Designing a minibinder against a universal stress protein

A phenylalanine, with its large hydrophobic ring, sits just after the first methionine of the target, a universal stress protein from Bacillales. The surrounding site includes helical stretches and a strand at the end of the chain. All structures and binding effects described here are computed predictions, not measurements.

Target sequence: MFKKILVAIDGSEMSDKALEAALSIAKEQGAKVSLLHVGKEVVVPPYMVGEMVYISREYDIDFDEAMKKEGEELLGQAKAKAEKQGIETETIYVKGDPARQIVEQAEENGYQLIVIGSRGLSGFKELMLGSVSHKVSQLANCPVLIVK

Starting binder sequence: QKSSKKFIFILELDDDSKSSFTLKAEKDGKKATFEYSDGKYKVTLDGKNVSVEIKSKNLGDLFALLSGDNLFDLILN

This is the structural model for those sequences.
């Protein structure tokens, strides 16, 4: 019986469908839902020296803040949808590689189900899974629900 | 041992997710397909049709049932 579900949120239509499926399961099972967004890391090339390193530091800080703000807005919208259906949620923002972070969060915090969207299939209906959903299905130690 | 490891579910929704759906499940390399429509299930196991009575009427109950140690293991074993 699933009591703790992790949903990956990235603002795409596929992640919205994944959220709705997760909320439906949580409603039927009385499960708690955690909403996870993985923000992109900024990598500054090492050959940028002196002034470029200083400028890159300020740019990296502004970029990280913008990415975090965007991620928190996405999580807030998803949380509001869950609250309208009476489902208790919490939000988690982390930076890193999406597939690795999804698996690590699920293991470290004892999630019993991972719910993620498949990759967008507009114009490519023959594609089954995106790179993130594929990697998560290979690496996870708990059940994975991929929503199309 | 890790008997519940590697549960992979792929949900395909035709419209509003409530009237019909296809759930593909994989455990330990074995694959099952559950096609629900009009109150009925069509089940295949590794490409073969299987006569199984499933009383779950919604996605949440079906998913919980399949993720337990009973039904999916019985279908596979």
């Amino acid at each position: 019986m699933f009591k703790k579900i992790l949903v990956a949120i990235d603002g795409s239509e596929m992640s919205d469908k994944a959220l709705e499926a997760a909320l439906s399961i949580a409603k039927e099972q009385g499960a708690k839902v955690s909403l996870l967004h993985v923000g992109k890391e900024v990598v500054v090339p090492p050959y940028m020296v002196g002034e470029m390193v200083y400028i890159s530091r300020e740019y990296d800080i502004d970029f990280d803040e913008a990415m975090k703000k965007e991620g928190e807005e996405l999580l807030g919208q998803a949380k509001a949808k869950a609250e309208k259906q009476g489902i208790e949620t919490e939000t988690i923002y982390v930076k890193g590689d999406p597939a690795r972070q999804i698996v690590e969060q699920a293991e470290e915090n004892g999630y019993q189900l991972i719910v993620i969207g498949s990759r967008g299939l507009s114009g490519f209906k023959e594609l089954m899974l995106g790179s993130v959903s594929h990697k998560v299905s290979q690496l996870a130690n708990c059940p994975v629900l991929i929503v199309k | 041992q890790k008997s519940s490891k590697k549960f992979i579910f792929i949900l395909e929704l035709d419209d509003d997710s409530k009237s019909s759906f296809t759930l593909k499940a994989e455990k330990d390399g074995k694959k099952a397909t559950f096609e629900y429509s009009d109150g009925k299930y069509k089940v295949t196991l590794d490409g073969k049709n299987v006569s199984v009575e499933i009383k779950s009427k919604n996605l949440g109950d079906l998913f919980a049932l399949l993720s337990g140690d009973n039904l999916f293991d019985l279908i596979l074993n």

A script made replacements in this 77-residue binder, always working from the best design so far, called the incumbent. Numbered residues belong to the binder unless assigned to the target. The starting design could not be placed reliably on the target, so its contacts were unknown.

The first design, N58H/G60K, changed a loop asparagine and a glycine in the first helix. Its predicted binding was weaker than the incumbent's. Its placement also remained uncertain, leaving no contacts to explain the decline.

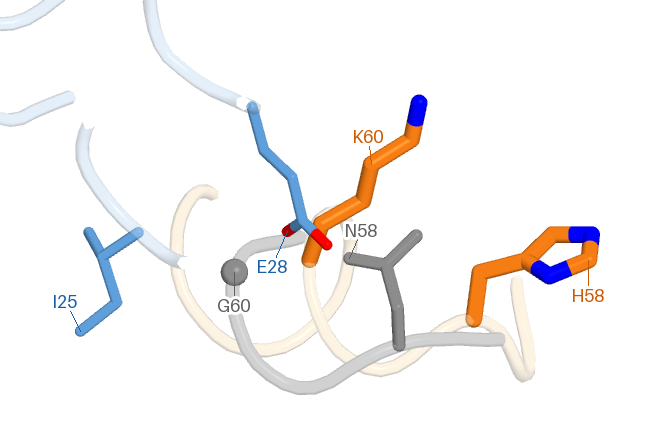
N58H/G60K near the target's Ile25 and Glu28, with old side chains in gray, new ones in orange and target residues in blue. Only one of the repeated predictions is pictured each time, with dashes for its possible hydrogen bonds; the text goes by what most predictions agree on, which may be fewer bonds.

I8M exchanged a branched side chain in the first strand, with no known partner, for a flexible one. This variant was expected to bind less well than the incumbent. No dependable complex emerged, though methionine's lower strand preference may have mattered.

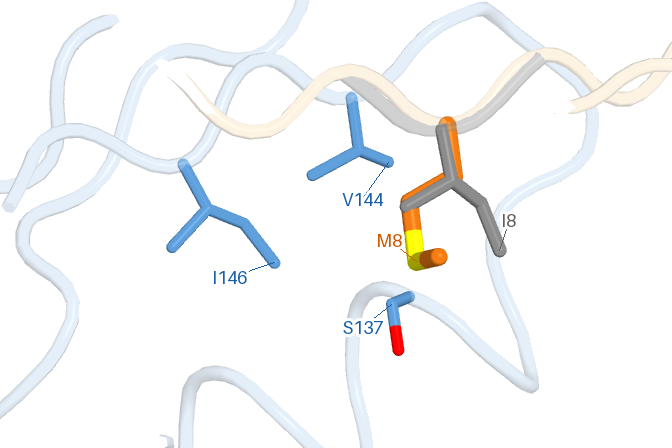
I8M with the target's Ser137, Val144 and Ile146.

E12D/D61V/N70E shortened an acid in the first strand, removed one from the first helix and added one to the second. The model indicated impaired binding. With contacts undefined both before and after, no single replacement could be blamed.

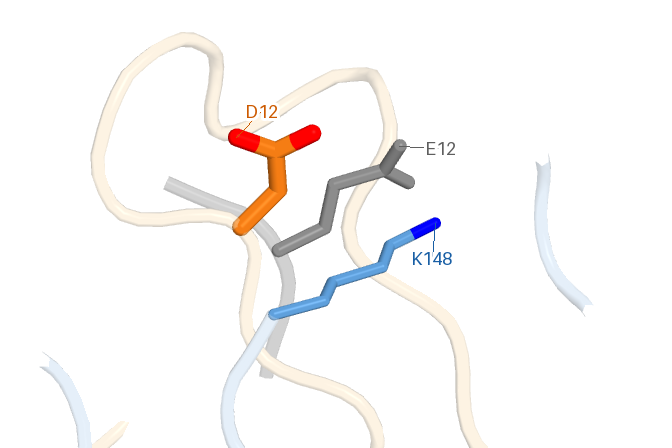
E12D with the target's Lys148.

N49T put threonine in place of a loop asparagine with no established contact. The predicted effect on affinity was detrimental. The binder still lacked a settled position, and the cause was unclear.

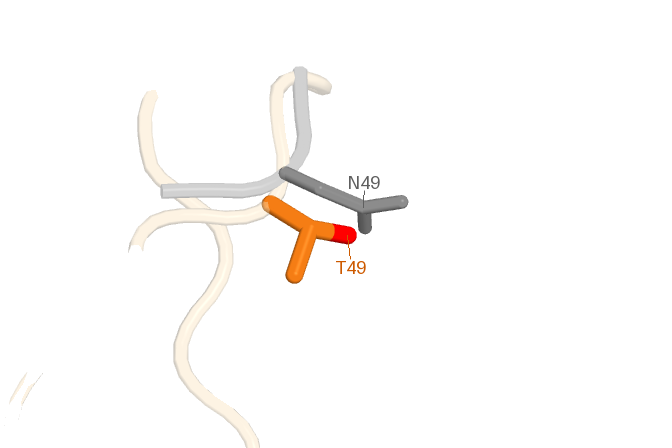
N49T, with no target residue close enough to draw.

E12D/F63V shortened the strand acid and reduced an aromatic residue in the first helix to valine; neither original had a known partner. Predicted binding was stronger, and this design became the incumbent. A credible complex now appeared, with Val63 resting against the target's Phe2 and Asp12 grazing its Lys148. Valine may have fitted beside the target's ring where a second ring was too bulky, although the two replacements were not tested singly.

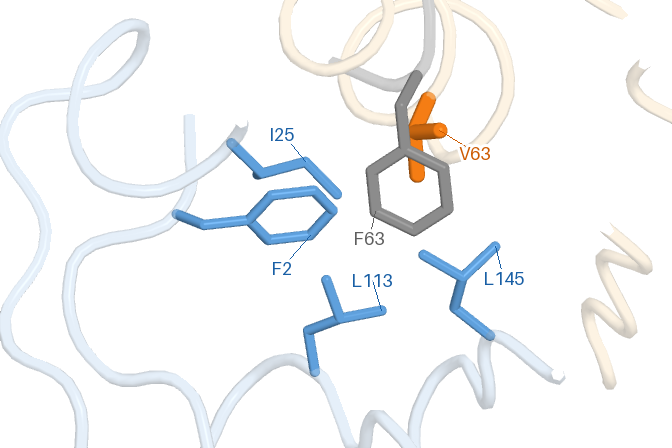
F63V with the target's Phe2, Ile25, Leu113 and Leu145.

In I8V/N49K/V63K, the outgoing Ile8 had brushed the target's Ser137, Val144 and Ile146, Asn49 had made no lasting contact, and Val63 had lain against the target's Phe2. Binding was expected to be far weaker than the incumbent's. The complex could no longer be modelled reliably. A charge at the hydrophobic contact with the target's Phe2 was a plausible cause, though the other replacements may have contributed.

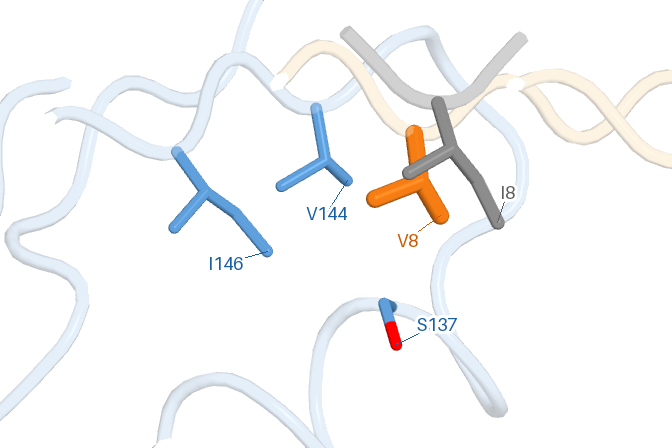
I8V with the target's Ser137, Val144 and Ile146.

L11V shortened a strand leucine that touched the target's Val147 and formed backbone hydrogen bonds with its Ile146 and Lys148. The model indicated improved binding, and the replacement was carried forward. Val11 kept those interactions and also reached the target's Leu145, while Ile10 gained contact with the target's Ile146. Valine branches close to the backbone and favors strands, which may have helped the two chains pair in this design.

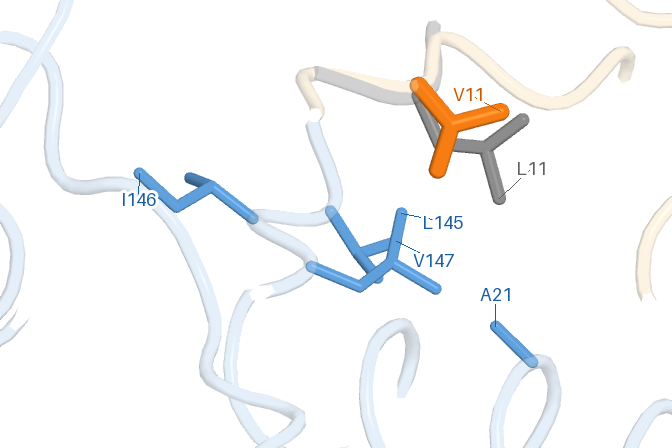
L11V with the target's Ala21, Leu145, Ile146 and Val147.

D15F/G60N replaced a loop aspartate that formed a salt bridge with the target's Lys17, and a glycine whose backbone hydrogen-bonded to the target's Glu28. The predicted effect on affinity was strongly detrimental. No trustworthy placement remained. Phenylalanine cannot form a salt bridge, and a side chain at position 60 may have crowded the target's helix, but these effects could not be separated.

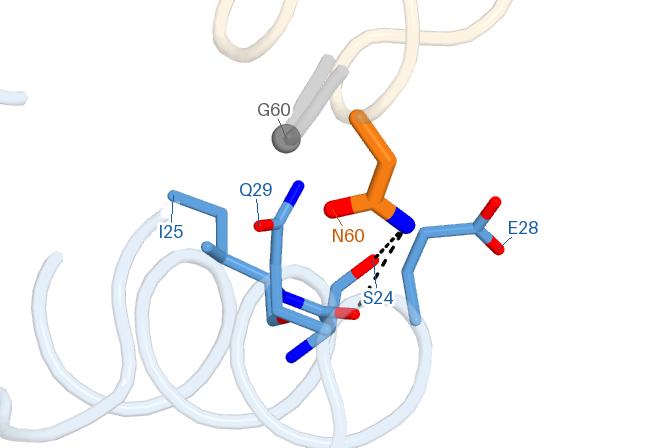
G60N with the target's Ser24, Ile25, Glu28 and Gln29.

L59Y enlarged a leucine in the first helix that lay against the target's Ile25. Its predicted binding was much weaker than the incumbent's. The binder lost its defined position, suggesting that the ring was hard to accommodate with the neighboring residues as they stood.

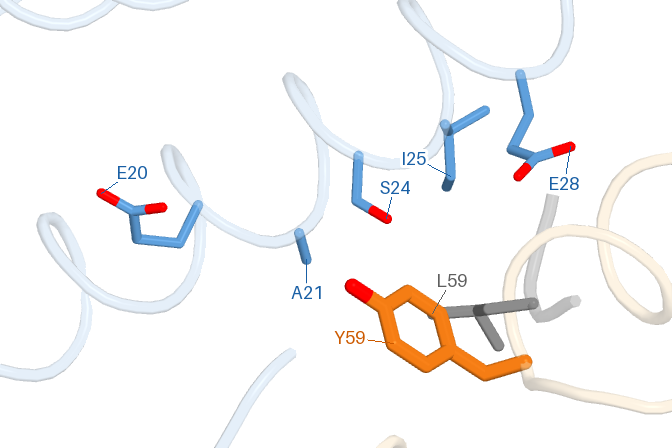
L59Y with the target's Glu20, Ala21, Ser24, Ile25 and Glu28.

K6N/L59F replaced the same leucine, together with a loop lysine that hydrogen-bonded to the backbone of the target's Gln138. This variant was expected to bind far less well. Its arrangement on the target was uncertain. Asparagine may have been too short to reach the target's backbone, and phenylalanine may have met the same difficulty as tyrosine.

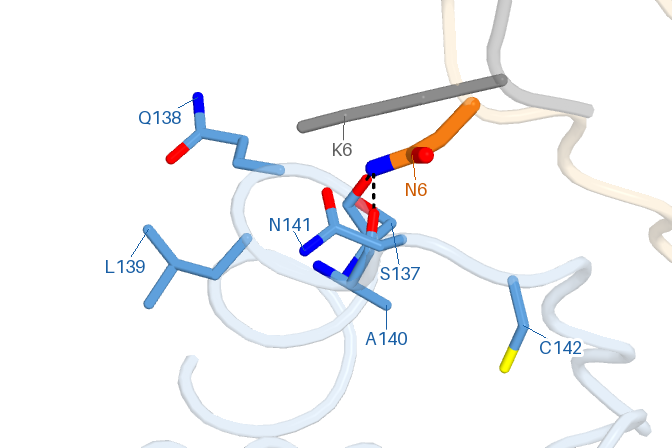
K6N with the target's Ser137, Gln138, Leu139, Ala140, Asn141 and Cys142.

N58S/L59Y changed adjacent residues, Asn58 having leaned on the target's Glu28 and Leu59 on its Ile25. The model indicated improved binding, and this design became the incumbent. Ser58 hydrogen-bonded to the target's Glu28, and Tyr59 spread across its Ala21 and Ile25. The gain came even though the Asp15 salt bridge and the Gly60 hydrogen bond disappeared and Asp61 drew near the like charge of the target's Glu28.

Tyrosine had been very unfavorable beside Asn58, so its value depended on its neighbor. The smaller serine perhaps let the helix settle where the ring could fit. Serine was never tried without the tyrosine.

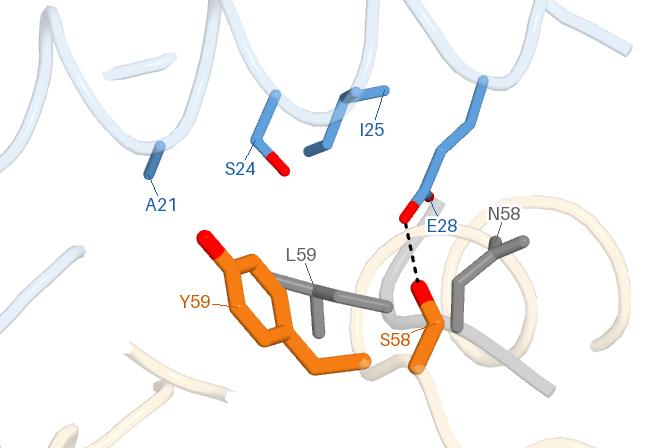
N58S/L59Y with the target's Ala21, Ser24, Ile25 and Glu28.

In F9M/S67H, the original Phe9 had lain against the target's Leu145 while pairing through its backbone with the target's Val144 and Ile146, and Ser67 had touched the target's Phe2. The predicted effect on affinity was severely detrimental. No reliable complex was obtained. Methionine may have supported the strand less well than the rigid ring, or histidine may have been too large beside the target's Phe2.

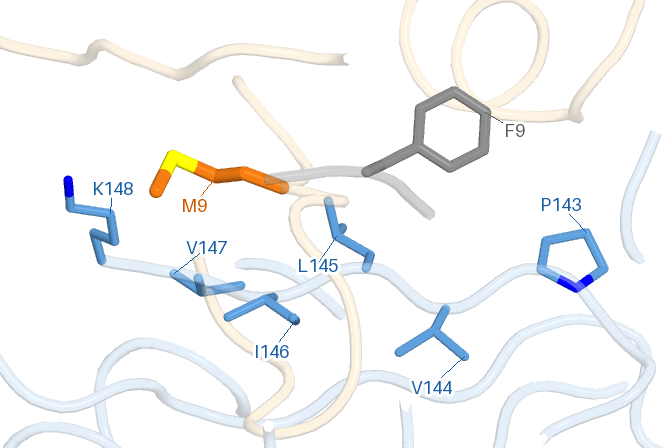
F9M, overlaid on the earlier design's pose, with the target's strand from Pro143 to Lys148.

V11L/L65K/L74K restored leucine at position 11, where valine had touched the target's Leu145 and Val147 and paired with its backbone. It also put lysines at two helical positions with no persistent target contact. Predicted binding was stronger than the incumbent's, and all three replacements were kept.

Leu11 preserved the backbone hydrogen bonds but gave up valine's side-chain contacts, and neither lysine engaged the target steadily. Tyr59 gained contact with the target's Ser24, and Asp61 moved away from its Glu28. The lysines may have acted indirectly on the helices. Since valine had earlier outperformed leucine, the reversal itself could not be assumed to have helped.

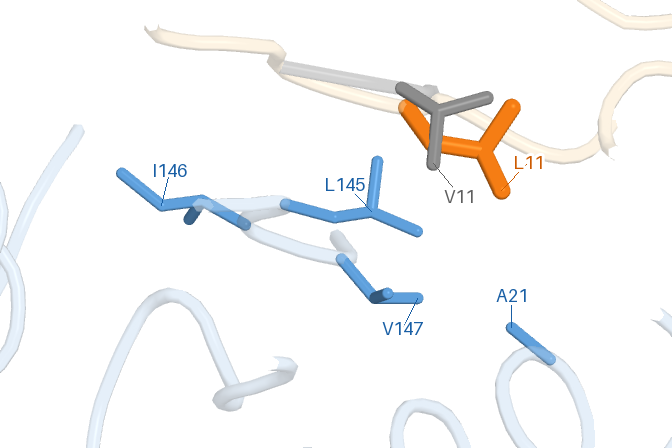
V11L with the target's Ala21, Leu145, Ile146 and Val147.

S19N/N49T/S51T exchanged three polar loop residues, none in regular contact with the target. Binding was expected to be on par with that of the incumbent, which was retained. The new residues also stayed clear of the interface, probably explaining their small effect here.

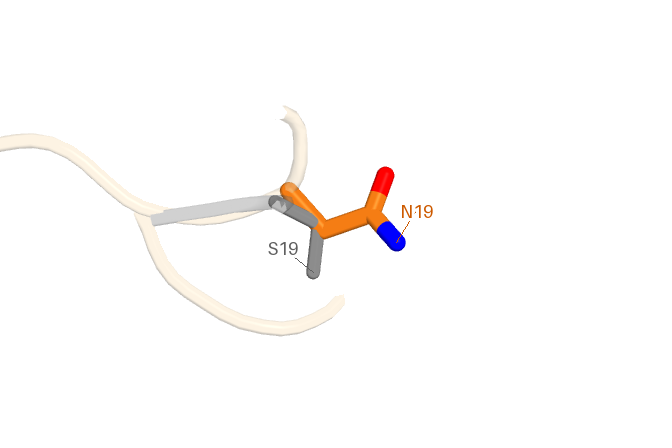
S19N, with no target residue close enough to draw.

S58K replaced the serine that hydrogen-bonded to the target's Glu28. The model indicated greatly impaired binding. The binder shifted, Lys58 found no steady partner, and Ile10 lost contact with the target's Ile146. Although lysine could in principle pair with glutamate, this position seemed to need a short hydrogen-bond donor more than an opposite charge.

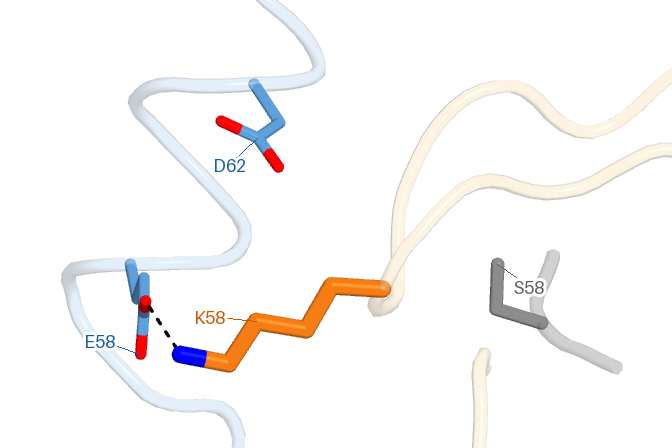
S58K, with the old binder overlaid on the new pose, near the target's Glu58 and Asp62.

Y59K/N70E replaced the tyrosine covering the target's Ala21, Ser24 and Ile25, along with a second-helix asparagine that had no lasting contact. The predicted effect on affinity was strongly detrimental. The complex again became ill defined. A charged, flexible lysine was probably a poor cover for this largely hydrophobic patch, though a contribution from Glu70 could not be excluded.

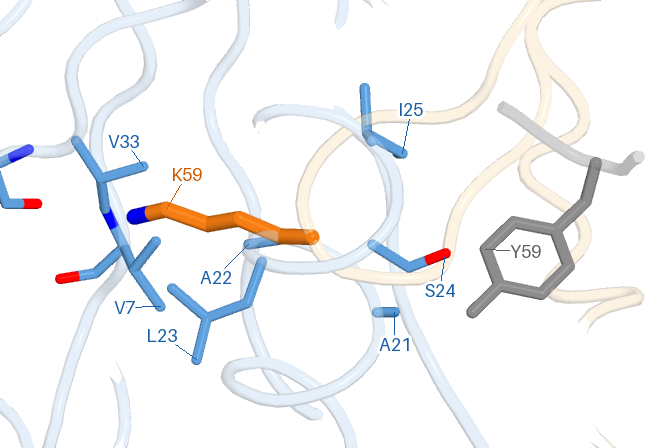
Y59K, overlaid on the earlier design's pose, with target residues including Ala21, Ser24 and Ile25.

The best design overall was the one produced by V11L/L65K/L74K. It differed from the start by E12D/N58S/L59Y/F63V/L65K/L74K, had far stronger predicted binding, and formed a confidently modelled interface.

Final binder sequence: QKSSKKFIFILDLDDDSKSSFTLKAEKDGKKATFEYSDGKYKVTLDGKNVSVEIKSKSYGDLVAKLSGDNLFDKILN

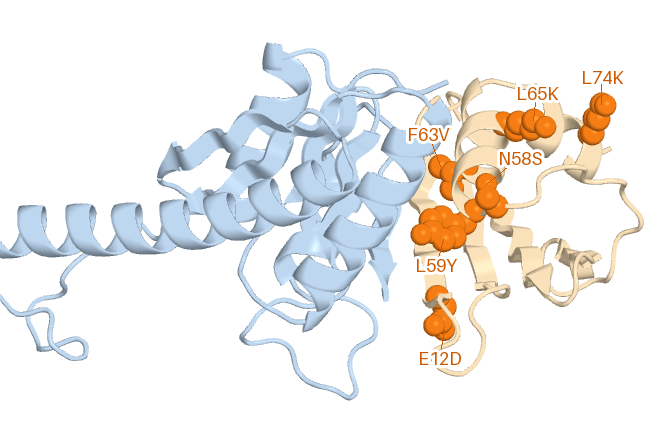
The final complex, with the target in pale blue, the binder in pale orange and side chains that differ from the start as orange spheres.

Taken together, the predictions favored a binder strand paired with the target's last strand, through backbone hydrogen bonds from Phe7, Phe9 and Leu11 to the target's Val144, Ile146 and Lys148. Hydrophobic side chains lined this pairing: Phe7 met the target's Pro143, Ile8 its Ser137, Phe9 its Leu145, and Ile10 its Ile146 and Lys148. Position 11 accepted valine or leucine. In the flanking loops, the long Lys6 reached the backbone of the target's Gln138 and Ala140, and the acidic Asp15 again formed its salt bridge with the target's Lys17 in the final model.

On the first helix, the predictions favored small residues, Val63, Ala64 and Ser67, around the target's Phe2. They also favored tyrosine at position 59 over the target's Ala21, Ser24 and Ile25, provided that the short Ser58 stood beside it, bonded to the target's Glu28. They argued against lysine at position 58 and a ring at 59 next to Asn58. Less certainly, because other replacements came with them, they disfavored lysine at 59 or 63, larger residues at 60 or 67, and the loss of Lys6, Phe9 or Asp15.